Engineer: The target is a HipA N-terminal subdomain 1 domain-containing protein from Bacteroidota: MLKSLKKIFSNTSLNNTNEKFNLSSSKEEHVFVLKYNNHLIGTLKYFNNEWVFYYSDWFKNQNEFRHLLEFPNKEKEYKTKELWPFFSNRIPSIKQPKMQVYLEENANKVNTVDLLEKFGTYSVNNPYKLELAL

The starting binder is a nanobody: QVQLVESGGGLVQPRGSLRLSCAASGFTSRIYLVSWYRQAPGKEREMVSTISLSERNINYSDSVKGRFTISRDNAKNTVYLHMNSLKPEDTAVYYCNAIYDRREPWGQGTQVTVSS

Here is the predicted structure of the unmutated complex.
Amino acid sequence: MLKSLKKIFSNTSLNNTNEKFNLSSSKEEHVFVLKYNNHLIGTLKYFNNEWVFYYSDWFKNQNEFRHLLEFPNKEKEYKTKELWPFFSNRIPSIKQPKMQVYLEENANKVNTVDLLEKFGTYSVNNPYKLELAL
Amino acid sequence: QVQLVESGGGLVQPRGSLRLSCAASGFTSRIYLVSWYRQAPGKEREMVSTISLSERNINYSDSVKGRFTISRDNAKNTVYLHMNSLKPEDTAVYYCNAIYDRREPWGQGTQVTVSS
């Protein structure tokens, strides 16, 4: 899913536009907050071409809440170059008409952070709300 | 160390206006998100409005949309809730909440009472 978007991004002559996206992704921090019932569950960051996720202090102390599948250790800071499915699955497939329209309108300026901000707030698979904070 | 202090509550007539302030102090890093919540007697606490550090994400509950406006003054490290067209059902203790790194500090609240 995320890889499909990166392939399309690559196939649309991204080398001429990567400097705009790289400037945003390489020098600026982007922060999303993951919430449930008005409680902070965790923080998703993008900085220096790397995604980072960690749980809140509140969530770490909750015995009744199961960890997220991709993040079984509540004490760990997780890092990756490719966004985890828990988050990337919130982004519509390239085949959906609304995604095609969005990409046509924004083809030279679309990156994963922008897609996650635009489409990633809600998931059909879990009750956690994701909001861009920075 | 970190502190959120709400102010601006009080008694107001229906259709009146108030401005609440949430002043932050003692924070050594960025506050990612600031929210207003309220709790009426005998009811659960509910979200009223949120504003992100970038100001790109501003949200309101359906019950206040169109009547309340949240704003931020970064120079004063203060978030405002402008409440217009107030109704008796807006009577509650209003709490400020922030997301600060891995923590979610709360203020002690300010009372808003709307009565004729």

Where does it sit?

Analyst: All structures and binding effects here are computed, not measured, and numbering is sequential along each chain, without an antibody scheme. The binder's CDR2 lies along the target's terminal strand, L132 to L134, and CDR1 meets target E29 and V31. CDR3 stretches from target V33 and L40 across to Y54 and D57.

Engineer: What do R30W in CDR1 and R102I in CDR3 do in the first round?

Analyst: The pair is predicted to bind far worse, so the start remains the incumbent. Binder R30 and R102 form salt bridges with target E29 and E77 respectively, which hydrophobic replacements cannot do. The variant has no reliable pose, and neither substitution can be blamed alone.

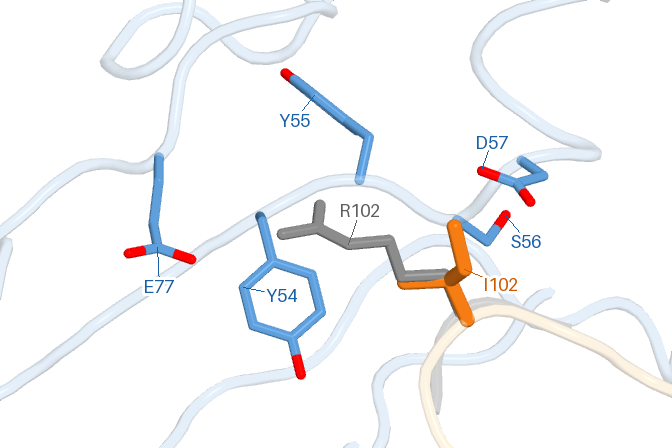
R102I is overlaid on the earlier pose, with the old side chain gray, the new one orange, and target residues including Y54, D57 and E77 blue. Dashes in these pictures mark polar contacts in a single prediction; the text follows the consensus of the predictions, so the two can differ.

Engineer: What about Y32E in CDR1 with S52F in CDR2?

Analyst: The modelled interface deteriorates sharply, and both are dropped. Binder Y32 rests against target V31, and binder S52 against target A133, but the variant cannot be placed with confidence. Trading a ring for a charge, crowding a small site, or both could be responsible.

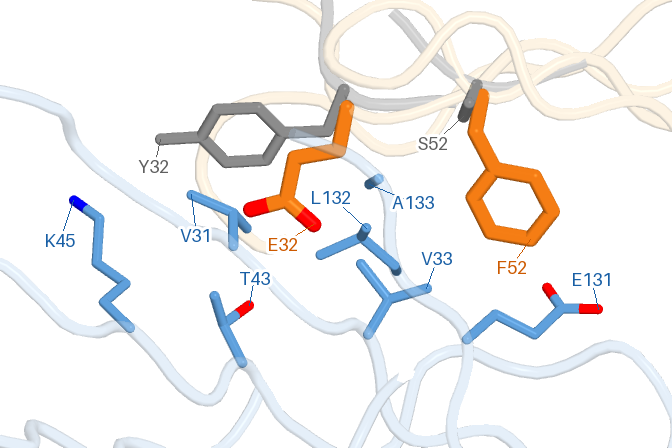
Y32E and S52F are overlaid on the earlier pose near target V31, K45 and A133.

Engineer: And S52N alone?

Analyst: It is inferior by the score and is set aside. With the pose uncertain, the cause is a guess: the larger, polar amide may fit poorly where serine meets the methyl group of target A133.

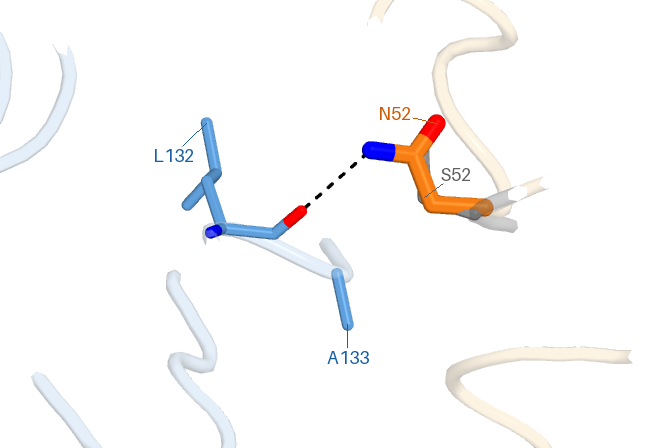
S52N is shown beside target L132 and A133.

Engineer: How does E104Q in CDR3 fare?

Analyst: It brings a large predicted gain and becomes the incumbent. Glutamine keeps glutamate's packing against target L40 and the hydrogen bond to its backbone, and adds one to the backbone of target N38. An amide can donate hydrogen bonds as well as accept them, which probably suits exposed backbone better than a carboxylate does. The pose also shifts, and binder Y32 gains a hydrogen bond to target K45.

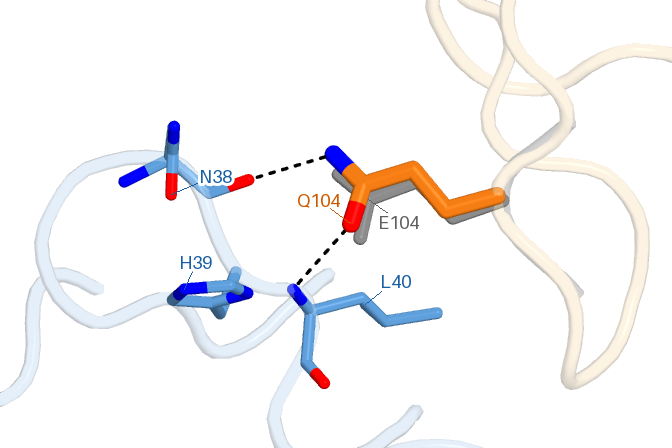
E104Q appears with target N38, H39 and L40, the old binder overlaid on the new pose.

Engineer: What happens with D101E, in the same loop?

Analyst: Predicted binding is about the same, so the incumbent stays. The longer acid loses aspartate's hydrogen bond to target Y54 and only grazes L40 and T43. In the shifted pose, binder R102 picks up contacts with target Y55 and S56, which may compensate.

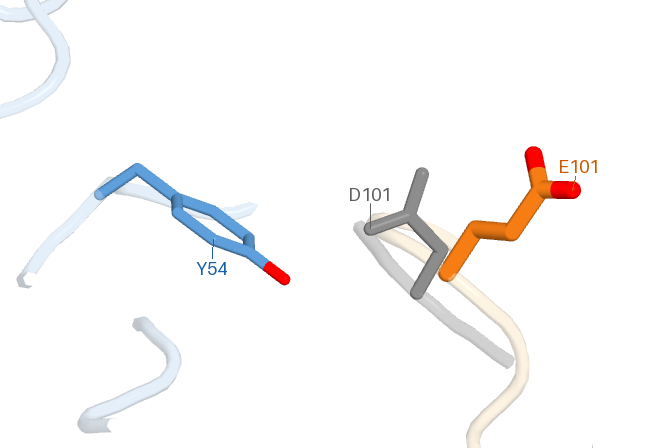
D101E is shown with target Y54.

Engineer: What does S52T do?

Analyst: It is level by the score and is not kept. The binder moves, but threonine sits against target A133 as serine does. Given the asparagine result, this site seems to prefer a compact side chain.

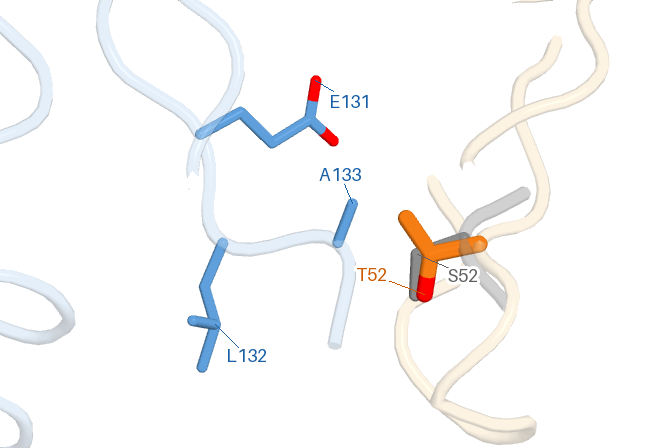
S52T appears beside target E131, L132 and A133.

Engineer: And R103P in CDR3?

Analyst: That variant is predicted to bind much more weakly and is discarded. The arginine only brushes target L40 and D57, so its contacts hardly explain why no dependable pose remains. Proline restricts the backbone and may distort the loop.

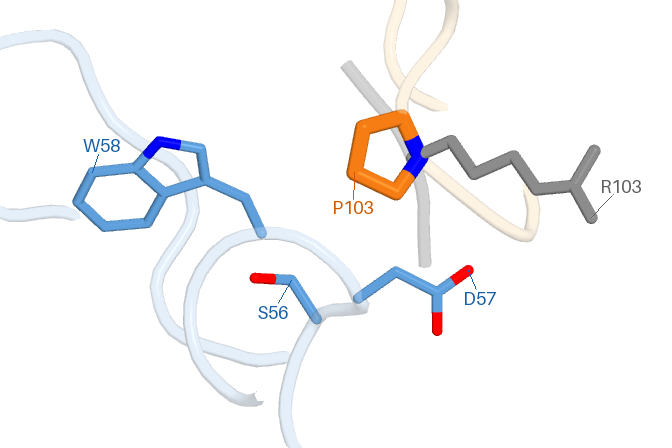
R103P is shown near target S56, D57 and W58.

Engineer: How about L53V in CDR2?

Analyst: The modelled interface neither improves nor deteriorates, and leucine stays. Both residues lie against target L134 and make a backbone hydrogen bond with A133, so the smaller hydrophobe seems sufficient. Elsewhere, binder R30 exchanges its salt bridge with target E29 for contact with L134.

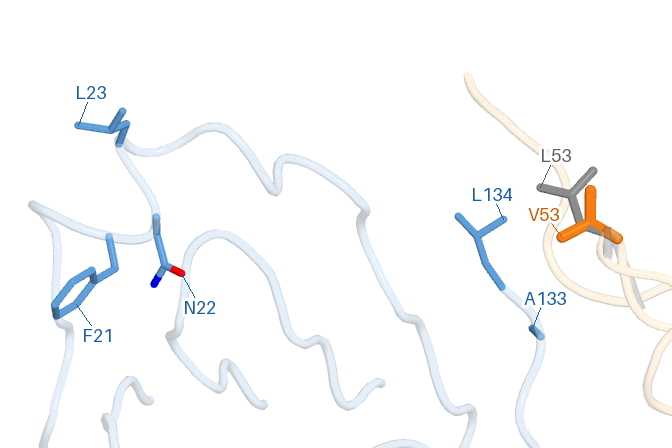
L53V appears among target F21, N22, L23, A133 and L134.

Engineer: Next door, what does S54T change?

Analyst: Predicted binding holds steady, and the substitution is not adopted. Serine's backbone hydrogen bond with target A133 gives way to threonine packing against L134. As the pose adjusts, binder R102 gains contact with target D57, so the changes may cancel.

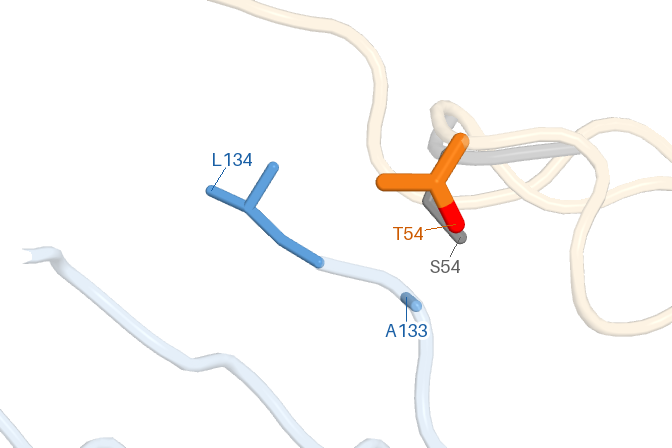
S54T is shown with target A133 and L134.

Engineer: And R56K, also in CDR2?

Analyst: It ties with the incumbent by the score, so arginine remains. Lysine keeps the positive charge but loses the salt bridge to target E117 and finds no stable partner. That bridge may be worth little, although the shifted pose also brings binder R102 against target S56.

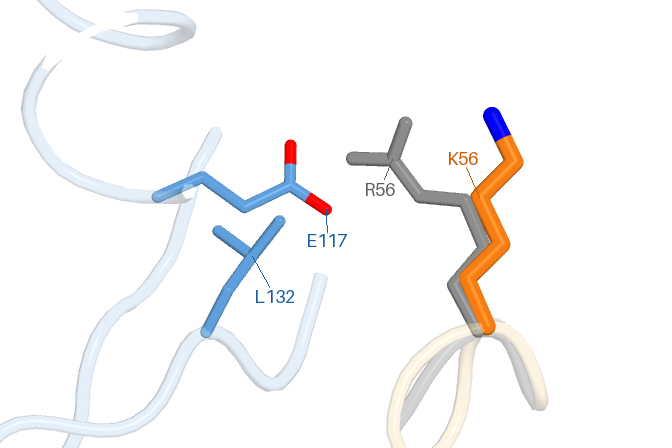
R56K appears with target E117 and L132.

Engineer: This round pairs V34L in CDR1 with R103N in CDR3. What follows?

Analyst: The modelled interface improves, and both join E104Q in the incumbent. Their own contacts do not explain it: binder V34 touches target F21 whereas leucine has no lasting contact, and position 103 still only skims target L40 and D57. The pose shifts, with binder R102 settling against target S56 and D57 while binder I99 leaves target V33. The benefit may be indirect, and cannot be assigned to either substitution.

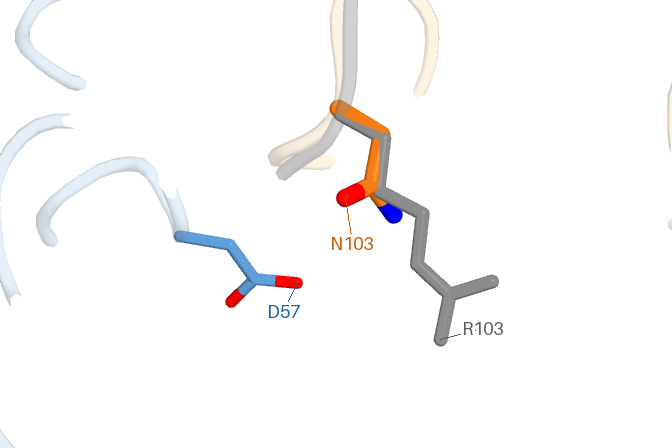
R103N is shown near target D57.

Engineer: What about N57L in CDR2 with D101H in CDR3?

Analyst: Together they give a predicted loss and are dropped. Leucine meets target E131 but gives up asparagine's hydrogen bond to the L132 backbone. Histidine keeps the bonds to target T43 and Y54 and adds packing against Y54. Binder L33 gains contacts too, but binder Y32 loses its bond to target K45. The lost hydrogen bonds may outweigh the added packing.

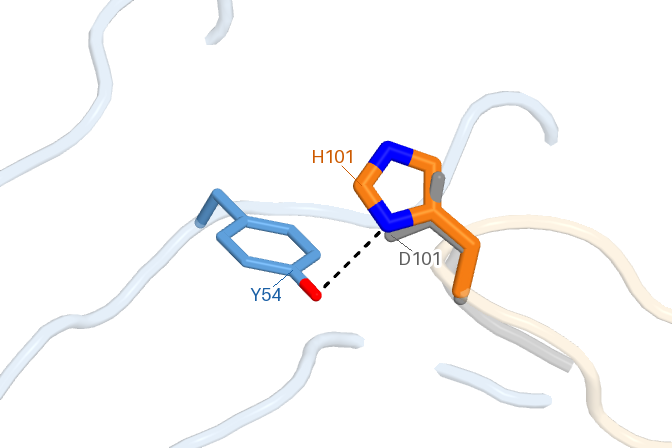
D101H appears beside target Y54.

Engineer: How does Y32K fare?

Analyst: It is far inferior by the score, so tyrosine stays. That ring lies against target V31 and hydrogen-bonds to K45, while the lysine variant has no trustworthy pose. Losing the aromatic surface is a plausible cause, perhaps compounded by repulsion from target K45.

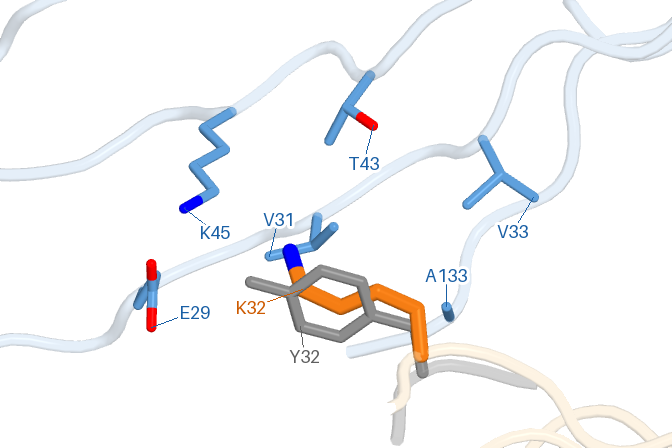
Y32K is overlaid on the earlier pose near target V31, V33 and K45.

Engineer: And L33F, its neighbor in CDR1?

Analyst: It is predicted to bind more tightly and enters the incumbent. Leucine touches target K35, whereas phenylalanine spreads across target V33, E131, L132 and A133. Binder Y32 also gains packing against target V33, A133 and L134. The broad ring probably covers this largely nonpolar strand surface more fully.

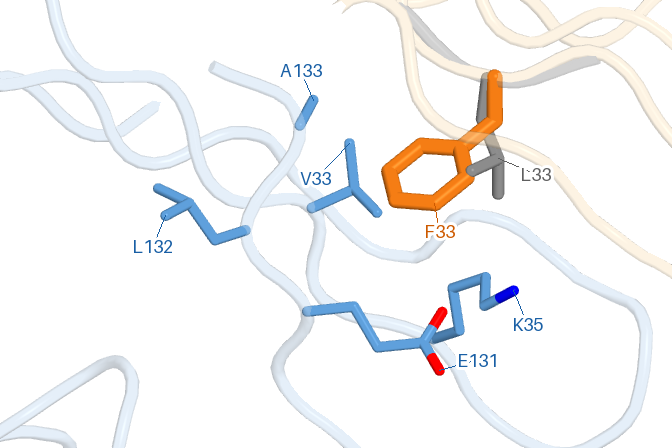
L33F is shown among target V33, K35, E131, L132 and A133.

Engineer: With that in place, what does Y32W do?

Analyst: There is no clear predicted gain or loss, and the incumbent stands. Tryptophan retains target V31, V33 and A133, and leans on T43 and K45, but lacks tyrosine's K45 hydrogen bond and L134 contact. An aromatic ring seems to be what matters most here.

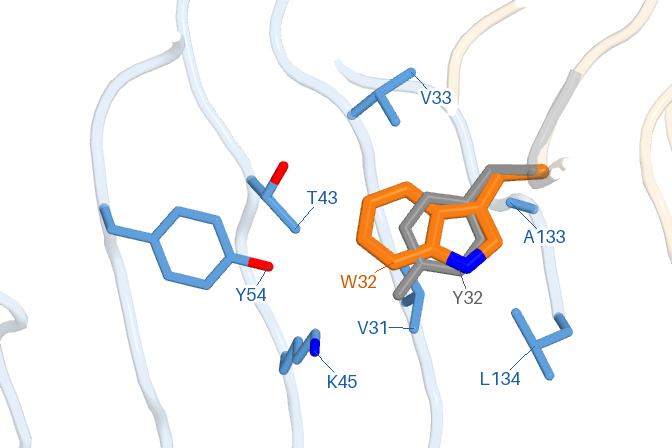
Y32W appears with target residues including V31, V33, T43 and K45.

Engineer: What about R56T?

Analyst: Predicted binding is essentially unchanged, and it is not carried forward. Threonine has no persistent target contact, and nothing replaces the salt bridge to target E117. As with lysine, this suggests the bridge is dispensable.

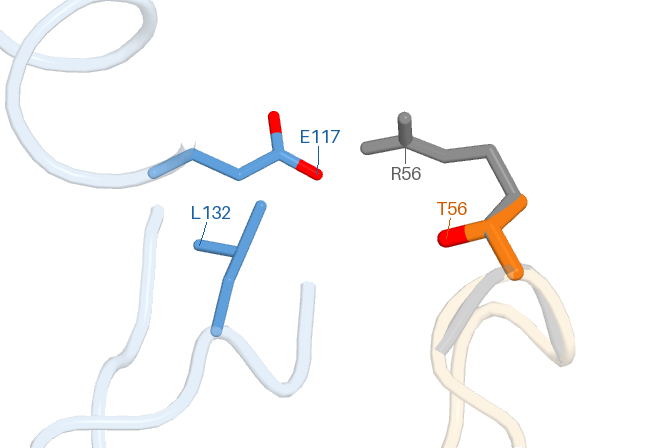
R56T is shown with target E117 and L132.

Engineer: And Q104L?

Analyst: The modelled interface deteriorates, so glutamine is retained. Its hydrogen bonds to the target backbone at N38 and L40 disappear, along with packing against H39 and L40, and leucine finds no steady hold. Binder Y32 and framework Y37 lose contacts as well. Removing the original charge is apparently only part of the story, with the amide itself contributing.

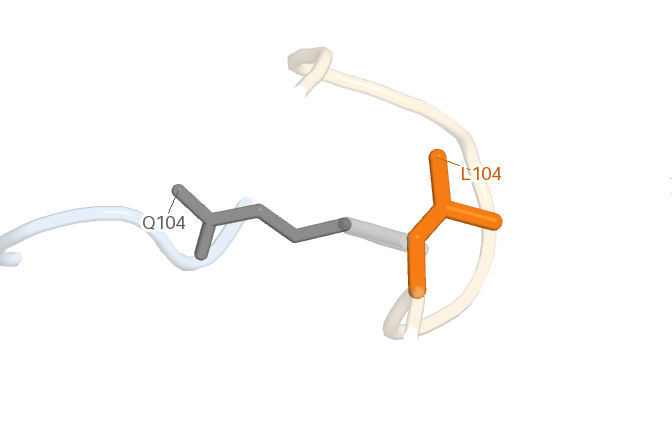
Q104L is shown with the old binder overlaid on the new pose.

Engineer: What comes of S54T together with D101Y?

Analyst: The pair scores about even with the incumbent and is not kept. Threonine preserves the backbone pairing with target A133 but loses serine's additional bond there. Tyrosine keeps the backbone bond to target T43 and packs against Y54 instead of hydrogen-bonding to it. Binder N103 gains a bond to target D57, perhaps offsetting losses that include binder R102's salt bridge with target E77.

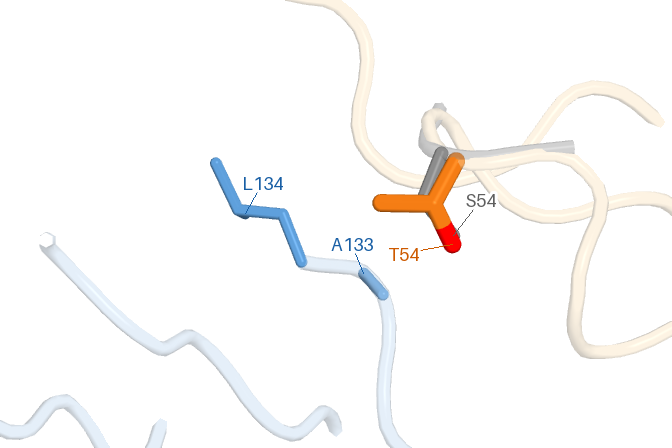
S54T appears beside target A133 and L134.

Engineer: Which design is best overall?

Analyst: The one carrying L33F, V34L, R103N and E104Q, which has a confidently modelled interface and is predicted to bind far better than the start: QVQLVESGGGLVQPRGSLRLSCAASGFTSRIYFLSWYRQAPGKEREMVSTISLSERNINYSDSVKGRFTISRDNAKNTVYLHMNSLKPEDTAVYYCNAIYDRNQPWGQGTQVTVSS

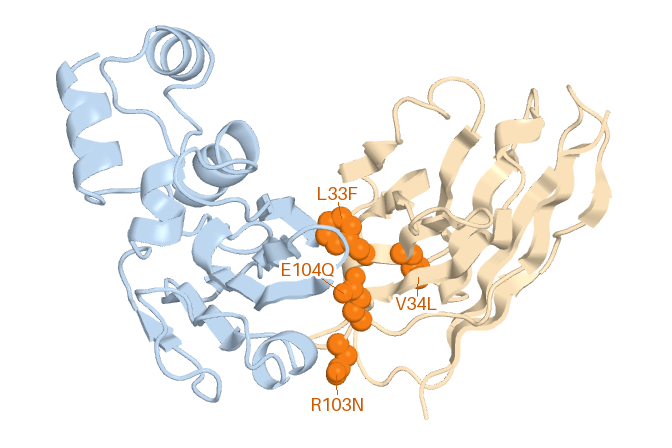
The final complex shows the target in pale blue and the binder in pale orange, with side chains that differ from the start as orange spheres.

Engineer: So what does this target want from a binder?

Analyst: The predictions favor aromatic rings at binder positions 32 and 33, covering the target strands around V31, V33 and A133, and a neutral amide at binder 104 to bond with the target backbone at N38 and L40. They favor CDR2 pairing with the backbone of target A133, with a compact serine or threonine at binder 52. Binder L34 and N103 are supported only as a pair. Binder R30, N57 and R102 seem worth keeping, though none is tested alone, while positions 53, 54, 56 and 101 tolerate some variation. In the binder, the predictions argue against a charged residue at 32, a larger side chain at 52, proline at 103, and glutamate or leucine at 104.